# A nanobody against the helical face of a streptococcal ABC transporter

The surface this binder covers is mostly helical, with hydrophobic side chains lying among several glutamates and a histidine. It belongs to an ABC transporter from Streptococcus, of which the sequence shown may be a single domain. The binder is a nanobody (VHH) of 122 residues.

Target sequence: MMNSSMKEIFLEEIDHLLSIIDKYNIKNIGPQVDELHILKEYVNTNKEMSLRDKLTIYQALFPPHGGLSDIYYWNNDIEIRKQTNETIAELTMIIANYLLER

Starting design: QVQLVESGGGLVQAGGSLRLSCAASGFTGKIISMAWFRRAPGKEREFVAAIIVKDGYTFYTDSVKGRFTISRDHAKNTVSLQMNSLRPEDTAVYYCAALTLDSVTRKLSLYWGQGTRVTVSA

Computed backbone of the complex, before any changes:
Amino acid sequence: MMNSSMKEIFLEEIDHLLSIIDKYNIKNIGPQVDELHILKEYVNTNKEMSLRDKLTIYQALFPPHGGLSDIYYWNNDIEIRKQTNETIAELTMIIANYLLER
Amino acid sequence: QVQLVESGGGLVQAGGSLRLSCAASGFTGKIISMAWFRRAPGKEREFVAAIIVKDGYTFYTDSVKGRFTISRDHAKNTVSLQMNSLRPEDTAVYYCAALTLDSVTRKLSLYWGQGTRVTVSA
Repeated sequence: MMNSSMKEIFLEEIDHLLSIIDKYNIKNIGPQVDELHILKEYVNTNKEMSLRDKLTIYQALFPPHGGLSDIYYWNNDIEIRKQTNETIAELTMIIANYLLER
Repeated sequence: QVQLVESGGGLVQAGGSLRLSCAASGFTGKIISMAWFRRAPGKEREFVAAIIVKDGYTFYTDSVKGRFTISRDHAKNTVSLQMNSLRPEDTAVYYCAALTLDSVTRKLSLYWGQGTRVTVSA
């Protein structure tokens, strides 16, 4: 169960991922963007989610093929490419951890 | 042993400034973000600001936007909160927090400092 302190950090980290997706025009994840907004609404309203609810959202965000796990940003600058992709990986891992572990 | 130690609190007149610092040590997991929370007397602890360690992205609660700046010093493994244009309603104990991820267990943990008191007089 996420306490109120973690809620605020979690909401901002979802927004950061959404801003990266928008800034770099990441394609082919429209359904996942929609699902991220749904997740934000659940968290923002303090609605307690069942394990089934969390797994349903998890499966939408992290399908066996595609989804948030397949995001890769290309940039000719290797430092920017590494930093951006590592940030995306960390943000998606935080979201996955919430949905799978509470 | 995980420790977060805040410093820089004190008494200041409204309109003044303070800079808080938080030193992190003893972490075995990866620190994902660092944050400041505050608790005014008789109230619940509330979020103030956070910074993502990997890329430096920052977040602020609405009431402090434009007045407070969170920053991080890689070399000293510290996070700071520059508080300008202070108001009496900013009076609180300010807590540093660190969100960590254990690479083996994949467990997220939120660690807390002991807090530093900030008093803003009218």

Numbering is sequential along each chain and follows no antibody scheme. At the start, the binder's CDR1 loop meets target Glu13, Glu90 and Ile94, CDR2 reaches from target His16 to Gln83 and Glu90, and CDR3 lies over target Met6, Met93, Ile94 and Asn97. Aromatic framework residues cover target Ser5, Glu8 and Ile9.

Structures and outcomes are both computed, so every verdict on binding is a prediction rather than a measurement. Each round makes one mutation in the binder and compares the variant with the running best.

## The loops around target Glu90, His16 and Ile94

Round 1. What does p.Lys30Asp, a charge reversal in CDR1, do to the starting design?

Prediction: The variant ranks higher and becomes the running best. Binder Lys30 forms a salt bridge with target Glu90, whereas Asp30 has no stable partner. Binder Lys54 also loses its salt bridge to target Glu86 and its contact with Thr87. These losses do not explain the gain.

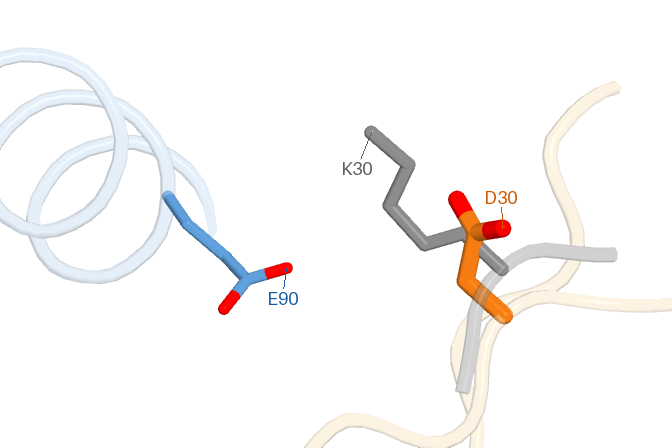
The mutation p.Lys30Asp beside target Glu90, with the old side chain in gray, the new one in orange and the target in blue. Throughout, dashed lines are the polar contacts of just the one model drawn; the discussion ignores those that don't recur across predictions.

Round 2. How does p.Tyr57Met, which trades a CDR2 ring for a flexible chain, fare?

Prediction: It ranks far lower, and Tyr57 stays. The tyrosine rests against target His16, while the methionine variant cannot be placed reliably on the target. This version of the binder may depend on that contact, but there is no dependable structure to show it.

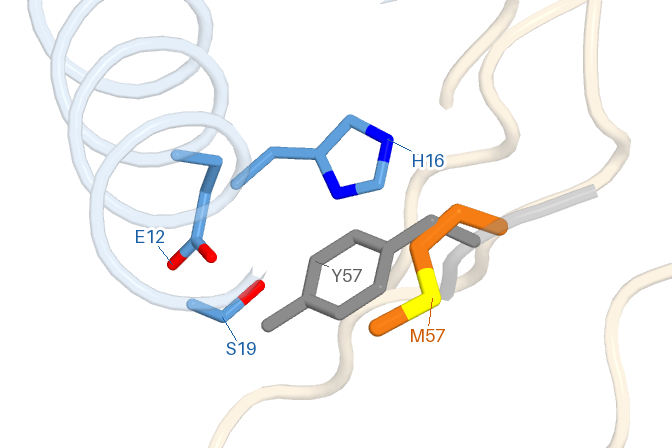
The site of p.Tyr57Met, with target Glu12, His16 and Ser19.

Round 3. What follows from shortening a CDR3 side chain with p.Leu108Val?

Prediction: The design ranks higher, so Val108 is carried forward. Leucine touches target Ile94, whereas valine lies against Asn97. Elsewhere, binder Ile52 and Asp55 stop packing against target His16, and binder Leu110 leaves target Ser5. The smaller branched side chain may let CDR3 settle more comfortably on the helix.

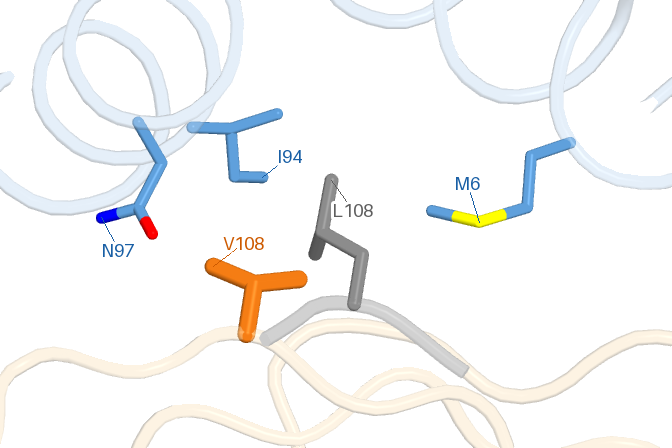
Target Met6, Ile94 and Asn97 around p.Leu108Val.

Round 4. Where does p.Tyr57Thr, with its small polar side chain, place the design?

Prediction: Far lower than the running best, which is retained. No trustworthy binding arrangement emerges for this variant. Threonine keeps a hydroxyl, but its short, branched shape may be a poor substitute for the ring against target His16.

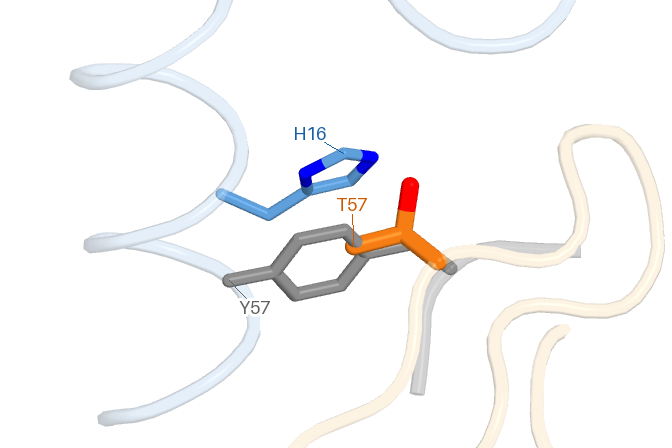
A view of p.Tyr57Thr next to target His16.

Round 5. What is the effect of p.Lys54His in CDR2?

Prediction: The variant ranks far lower and is set aside. Both residues make a backbone hydrogen bond to target Gln83 and touch Glu90. Histidine, however, replaces the salt bridge to target Glu90 with a hydrogen bond and loses contact with Glu86. This acidic patch probably prefers a long, positive side chain to a shorter, mostly neutral ring.

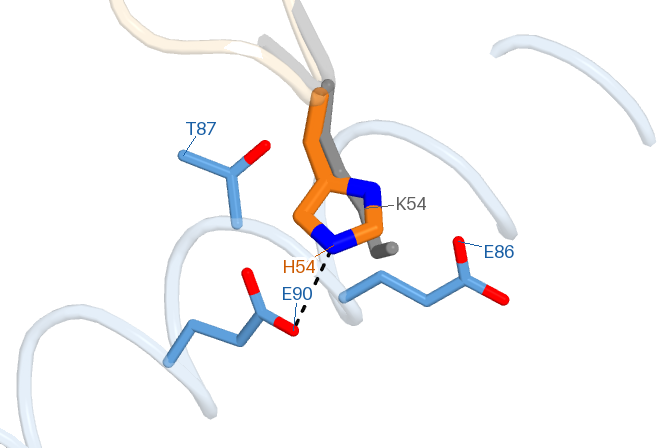
The mutation p.Lys54His with target Glu86, Thr87 and Glu90.

## The polar patch at target Glu13 and His16

Round 6. How does the interface respond when p.Leu99Gln puts an amide into CDR3?

Prediction: This design ranks higher and takes over as the running best. Leucine only grazes target Met6, Ile9, Glu13 and Ile94. Glutamine donates a hydrogen bond to target Glu13, while binder Ser33 loses its own bond to that residue. A polar neighbor plausibly suits the carboxylate better than a loosely fitting hydrocarbon.

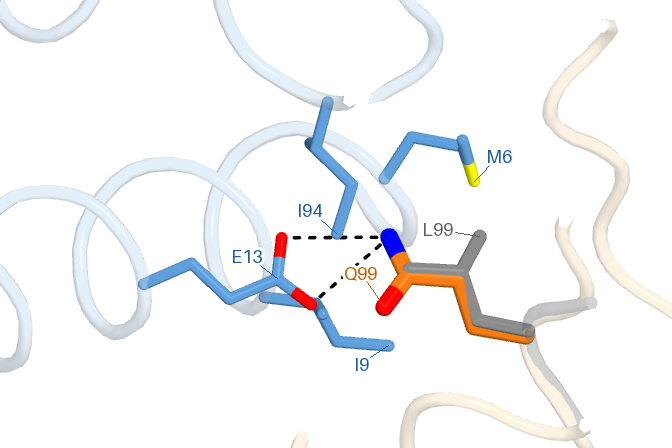
Target Met6, Ile9, Glu13 and Ile94 around p.Leu99Gln.

Round 7. How does p.Tyr57Ser in CDR2 compare with the running best?

Prediction: It ranks lower and is not kept. Serine maintains contact with target His16 and adds a hydrogen bond to it, and binder Leu110 gains contacts with target Ser5 and Ile9. The contacts alone do not account for the drop, though serine offers much less surface than tyrosine.

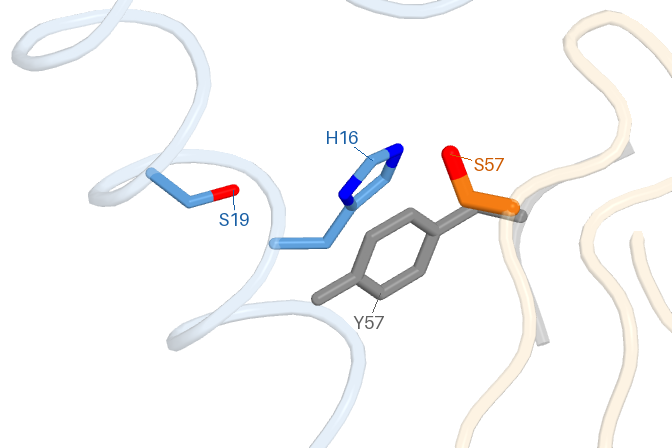
The site of p.Tyr57Ser, with target His16 and Ser19.

Round 8. What happens when p.Asp55Val makes a charged CDR2 position hydrophobic?

Prediction: The result ranks far lower, so Asp55 remains. Aspartate hydrogen-bonds to target His16 and lies against Gln83 and Thr87. Valine touches target Glu86 and Thr87 without that bond, and the whole binder shifts: its Ile32, for example, moves from target Glu90 to Met93, and its Phe37 leaves target Ile9. The bond to His16 may help hold the binder in register.

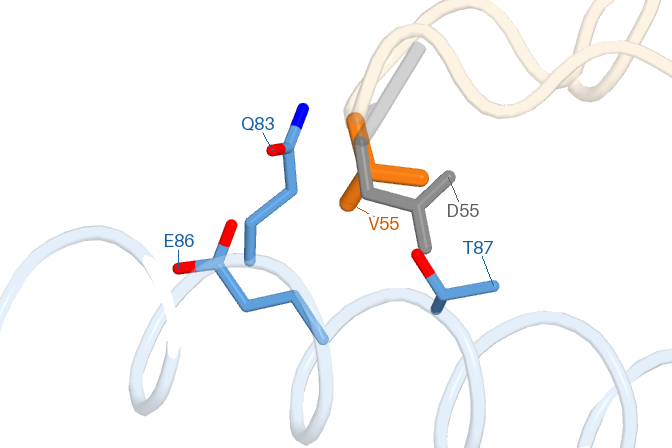
The mutation p.Asp55Val near target Gln83, Glu86 and Thr87, with the old binder laid onto the new pose.

## CDR3 and the two ends of the target chain

Round 9. What does the bulkier side chain of p.Leu110Trp do in CDR3?

Prediction: Tryptophan ranks higher and joins the running best. Leucine reaches only target Met6, while the broad indole covers both Met6 and Ile9, probably filling this hydrophobic patch more fully. Adjustments nearby may contribute too. Binder Phe37 moves from target Ile9 to Met6, binder Thr61 gains a hydrogen bond to target Glu8, and binder Gln99 meets target Ile94, although binder Trp112 leaves target Ser5.

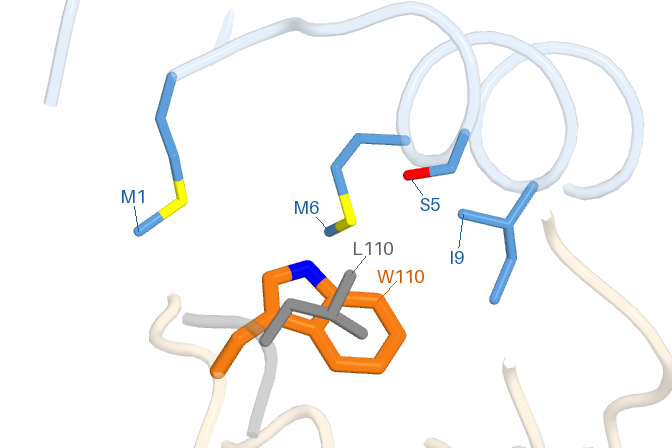
Target Met1, Ser5, Met6 and Ile9 around p.Leu110Trp.

Round 10. In the same loop, how does p.Lys107His fare?

Prediction: It ranks about the same, and Lys107 stays. Lysine only skims target Asn97 and Arg102, whereas histidine rests against Arg102. That residue is in a loop at the very end of the target chain, where an added contact may be worth little.

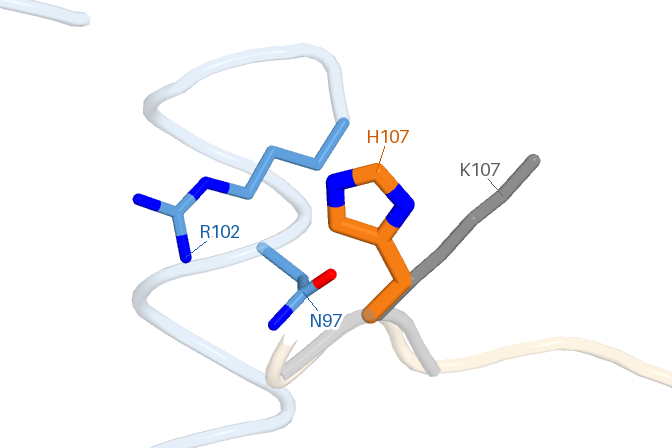
A view of p.Lys107His with target Asn97 and Arg102.

## CDR2 at target His16

Round 11. What comes of removing a hydroxyl with p.Tyr57Phe?

Prediction: The two designs rank roughly level, leaving the running best in place. Either ring lies against target His16, although binder Phe59 loses contact with target Ile9 in the variant. The hydroxyl appears to be dispensable.

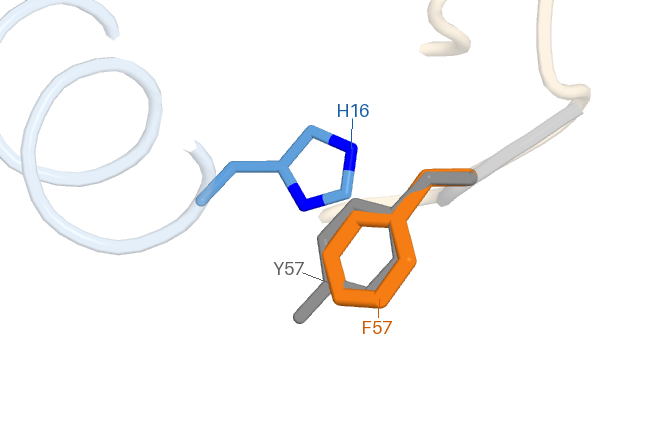
The mutation p.Tyr57Phe beside target His16.

Round 12. How does the charge reversal p.Asp55Lys affect the design?

Prediction: It ranks far lower and is dropped. Aspartate bonds to target His16 and touches Gln83 and Thr87, but with lysine the binder's placement becomes uncertain. A long cation that cannot accept a hydrogen bond may fit this spot poorly, despite the glutamates elsewhere on the surface.

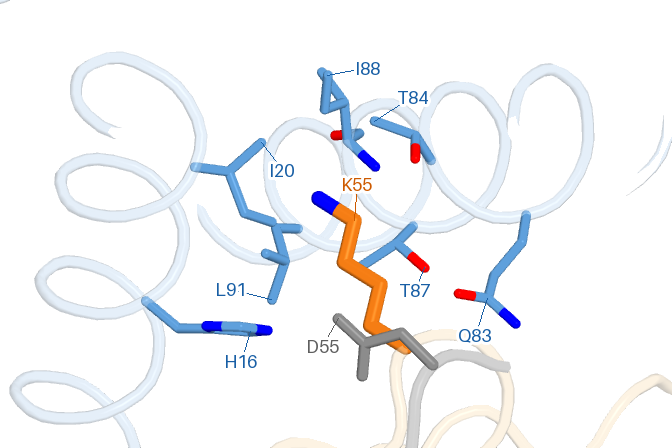
The p.Asp55Lys variant laid onto the earlier design's pose, near target residues including His16, Gln83 and Thr87.

Round 13. What about p.Asp55Arg, which offers a guanidinium group at that position?

Prediction: Arginine also ranks far lower, and Asp55 is retained. The modelled complex is again too uncertain to show what replaces the contacts with target His16, Gln83 and Thr87. Together with valine and lysine, this suggests a need for a short hydrogen-bond acceptor, though the roles of size and charge remain unresolved.

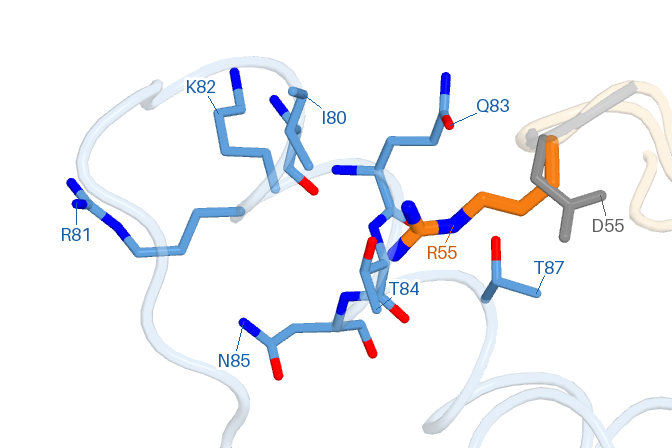
The p.Asp55Arg variant laid onto the earlier design's pose, near target residues including Gln83, Thr84 and Thr87.

Round 14. Where does p.Tyr57Met rank when made in the current running best?

Prediction: About level with it, so the mutation is not adopted. Methionine lies against target His16 as tyrosine does, while binder Phe59 loses contact with target Ile9. The same mutation ranks far lower in round 2, before p.Leu99Gln/p.Leu108Val/p.Leu110Trp are present. Those changes may together make the interface more tolerant, but none can be singled out.

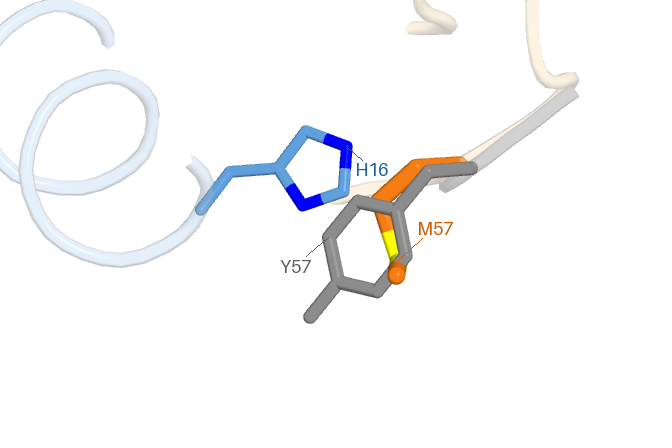
A view of p.Tyr57Met next to target His16.

## Along the helix from target Thr87 to Asn97

Round 15. What does trimming a long, charged CDR3 side chain with p.Arg106Ser do?

Prediction: The ranking hardly moves, and Arg106 stays. Serine gives up the arginine's contact with target Met93 but preserves the backbone hydrogen bond to Asn97. The main chain seems to provide most of what matters here.

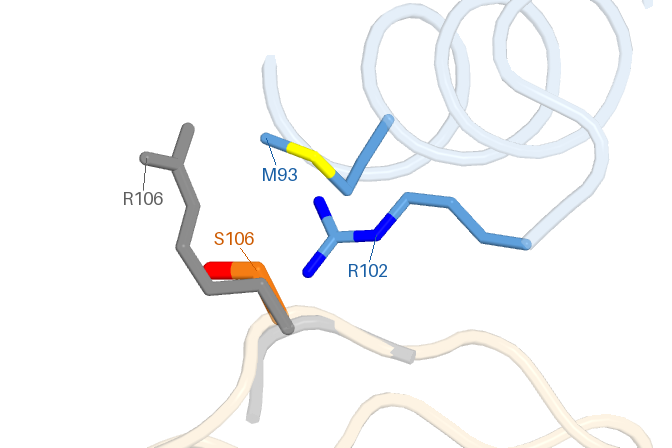
The site of p.Arg106Ser, with target Met93 and Arg102.

Round 16. How does the unbranched side chain of p.Leu101Met perform in CDR3?

Prediction: It ranks on a par with leucine, which is kept. Both rest against target Met93, suggesting that either hydrophobic shape can serve this contact.

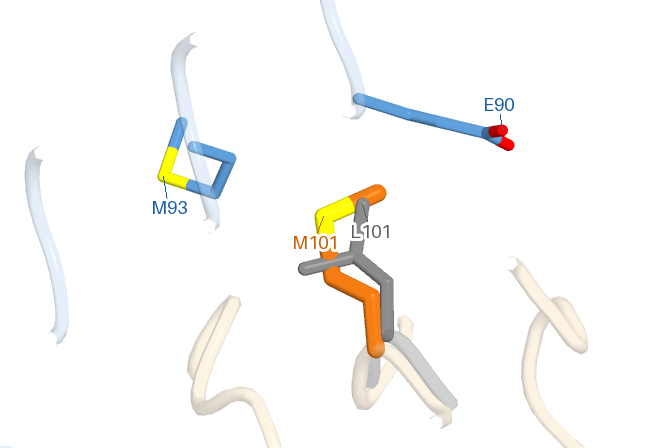
Target Glu90 and Met93 beside p.Leu101Met.

Round 17. What results from removing one carbon in CDR2 with p.Ile52Val?

Prediction: The variant ranks about the same and is not carried forward. In the running best, binder Ile52 only brushes target His16, Thr87 and Leu91, and valine still brushes the first two. There is apparently little packing to lose.

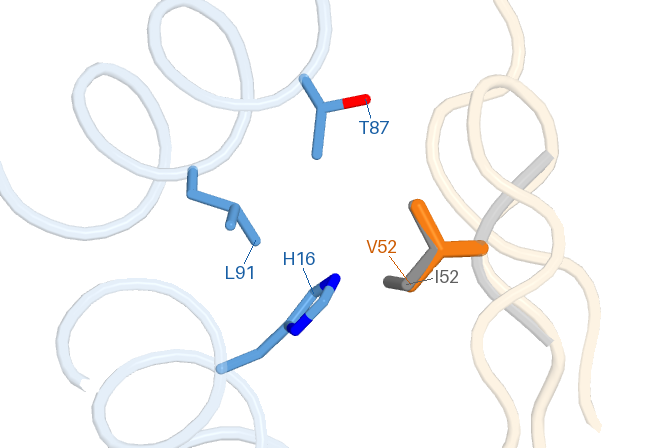
The mutation p.Ile52Val with target His16, Thr87 and Leu91.

Round 18. What happens when p.Asp30Asn neutralizes a charge in CDR1?

Prediction: The rank is essentially unchanged, so Asp30 remains. Aspartate sits near the like charge of target Glu90, while asparagine makes only glancing contact with it. Removing the charge brings no clear benefit, which suggests that any repulsion is weak.

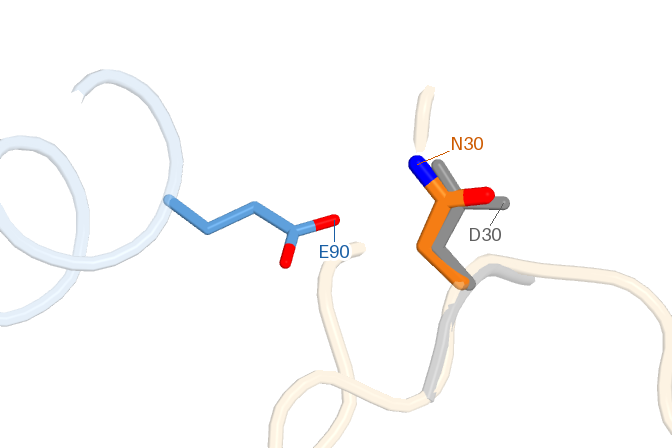
A view of p.Asp30Asn beside target Glu90.

## The interface as a whole

The overall best design carries p.Lys30Asp/p.Leu99Gln/p.Leu108Val/p.Leu110Trp. It ranks far higher than the start, and its interface is predicted with confidence.

Final design: QVQLVESGGGLVQAGGSLRLSCAASGFTGDIISMAWFRRAPGKEREFVAAIIVKDGYTFYTDSVKGRFTISRDHAKNTVSLQMNSLRPEDTAVYYCAAQTLDSVTRKVSWYWGQGTRVTVSA

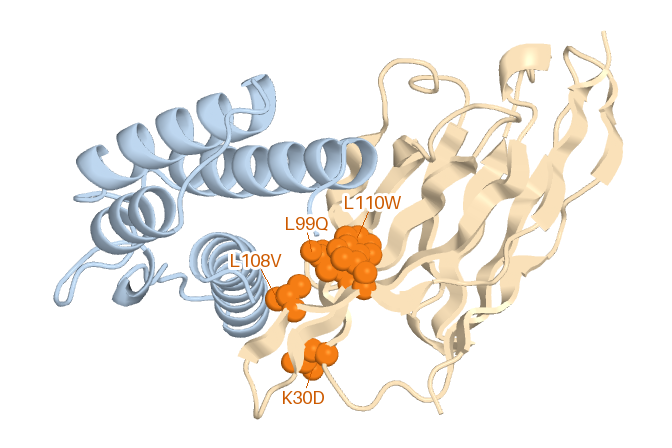
The whole final complex, with the target in pale blue, the binder in pale orange and the side chains that differ from the start as orange spheres.

On the polar parts of this target, the predictions favor closely matched partners. Binder Lys54 supplies a long cation for target Glu90, binder Asp55 a short acceptor for target His16, and binder Gln99 an amide for target Glu13. Binder position 57 is well served by an aromatic ring against target His16, with methionine matching it only in the later design.

On the hydrophobic parts, they favor a size suited to each site. A large tryptophan at binder position 110 covers target Met6 and Ile9 alongside the framework aromatics, while a compact valine at 108 fits against target Met93, Ile94 and Asn97. Binder positions 52, 101, 106 and 107 each tolerate the one alternative tried, and position 30 does as well with asparagine as with aspartate, needing no salt bridge.

The modelled outcomes argue against histidine at binder position 54, against valine, lysine or arginine at 55, and against serine or threonine at 57. Although this surface is acidic, they support positive charge only in particular places, most clearly at binder position 54.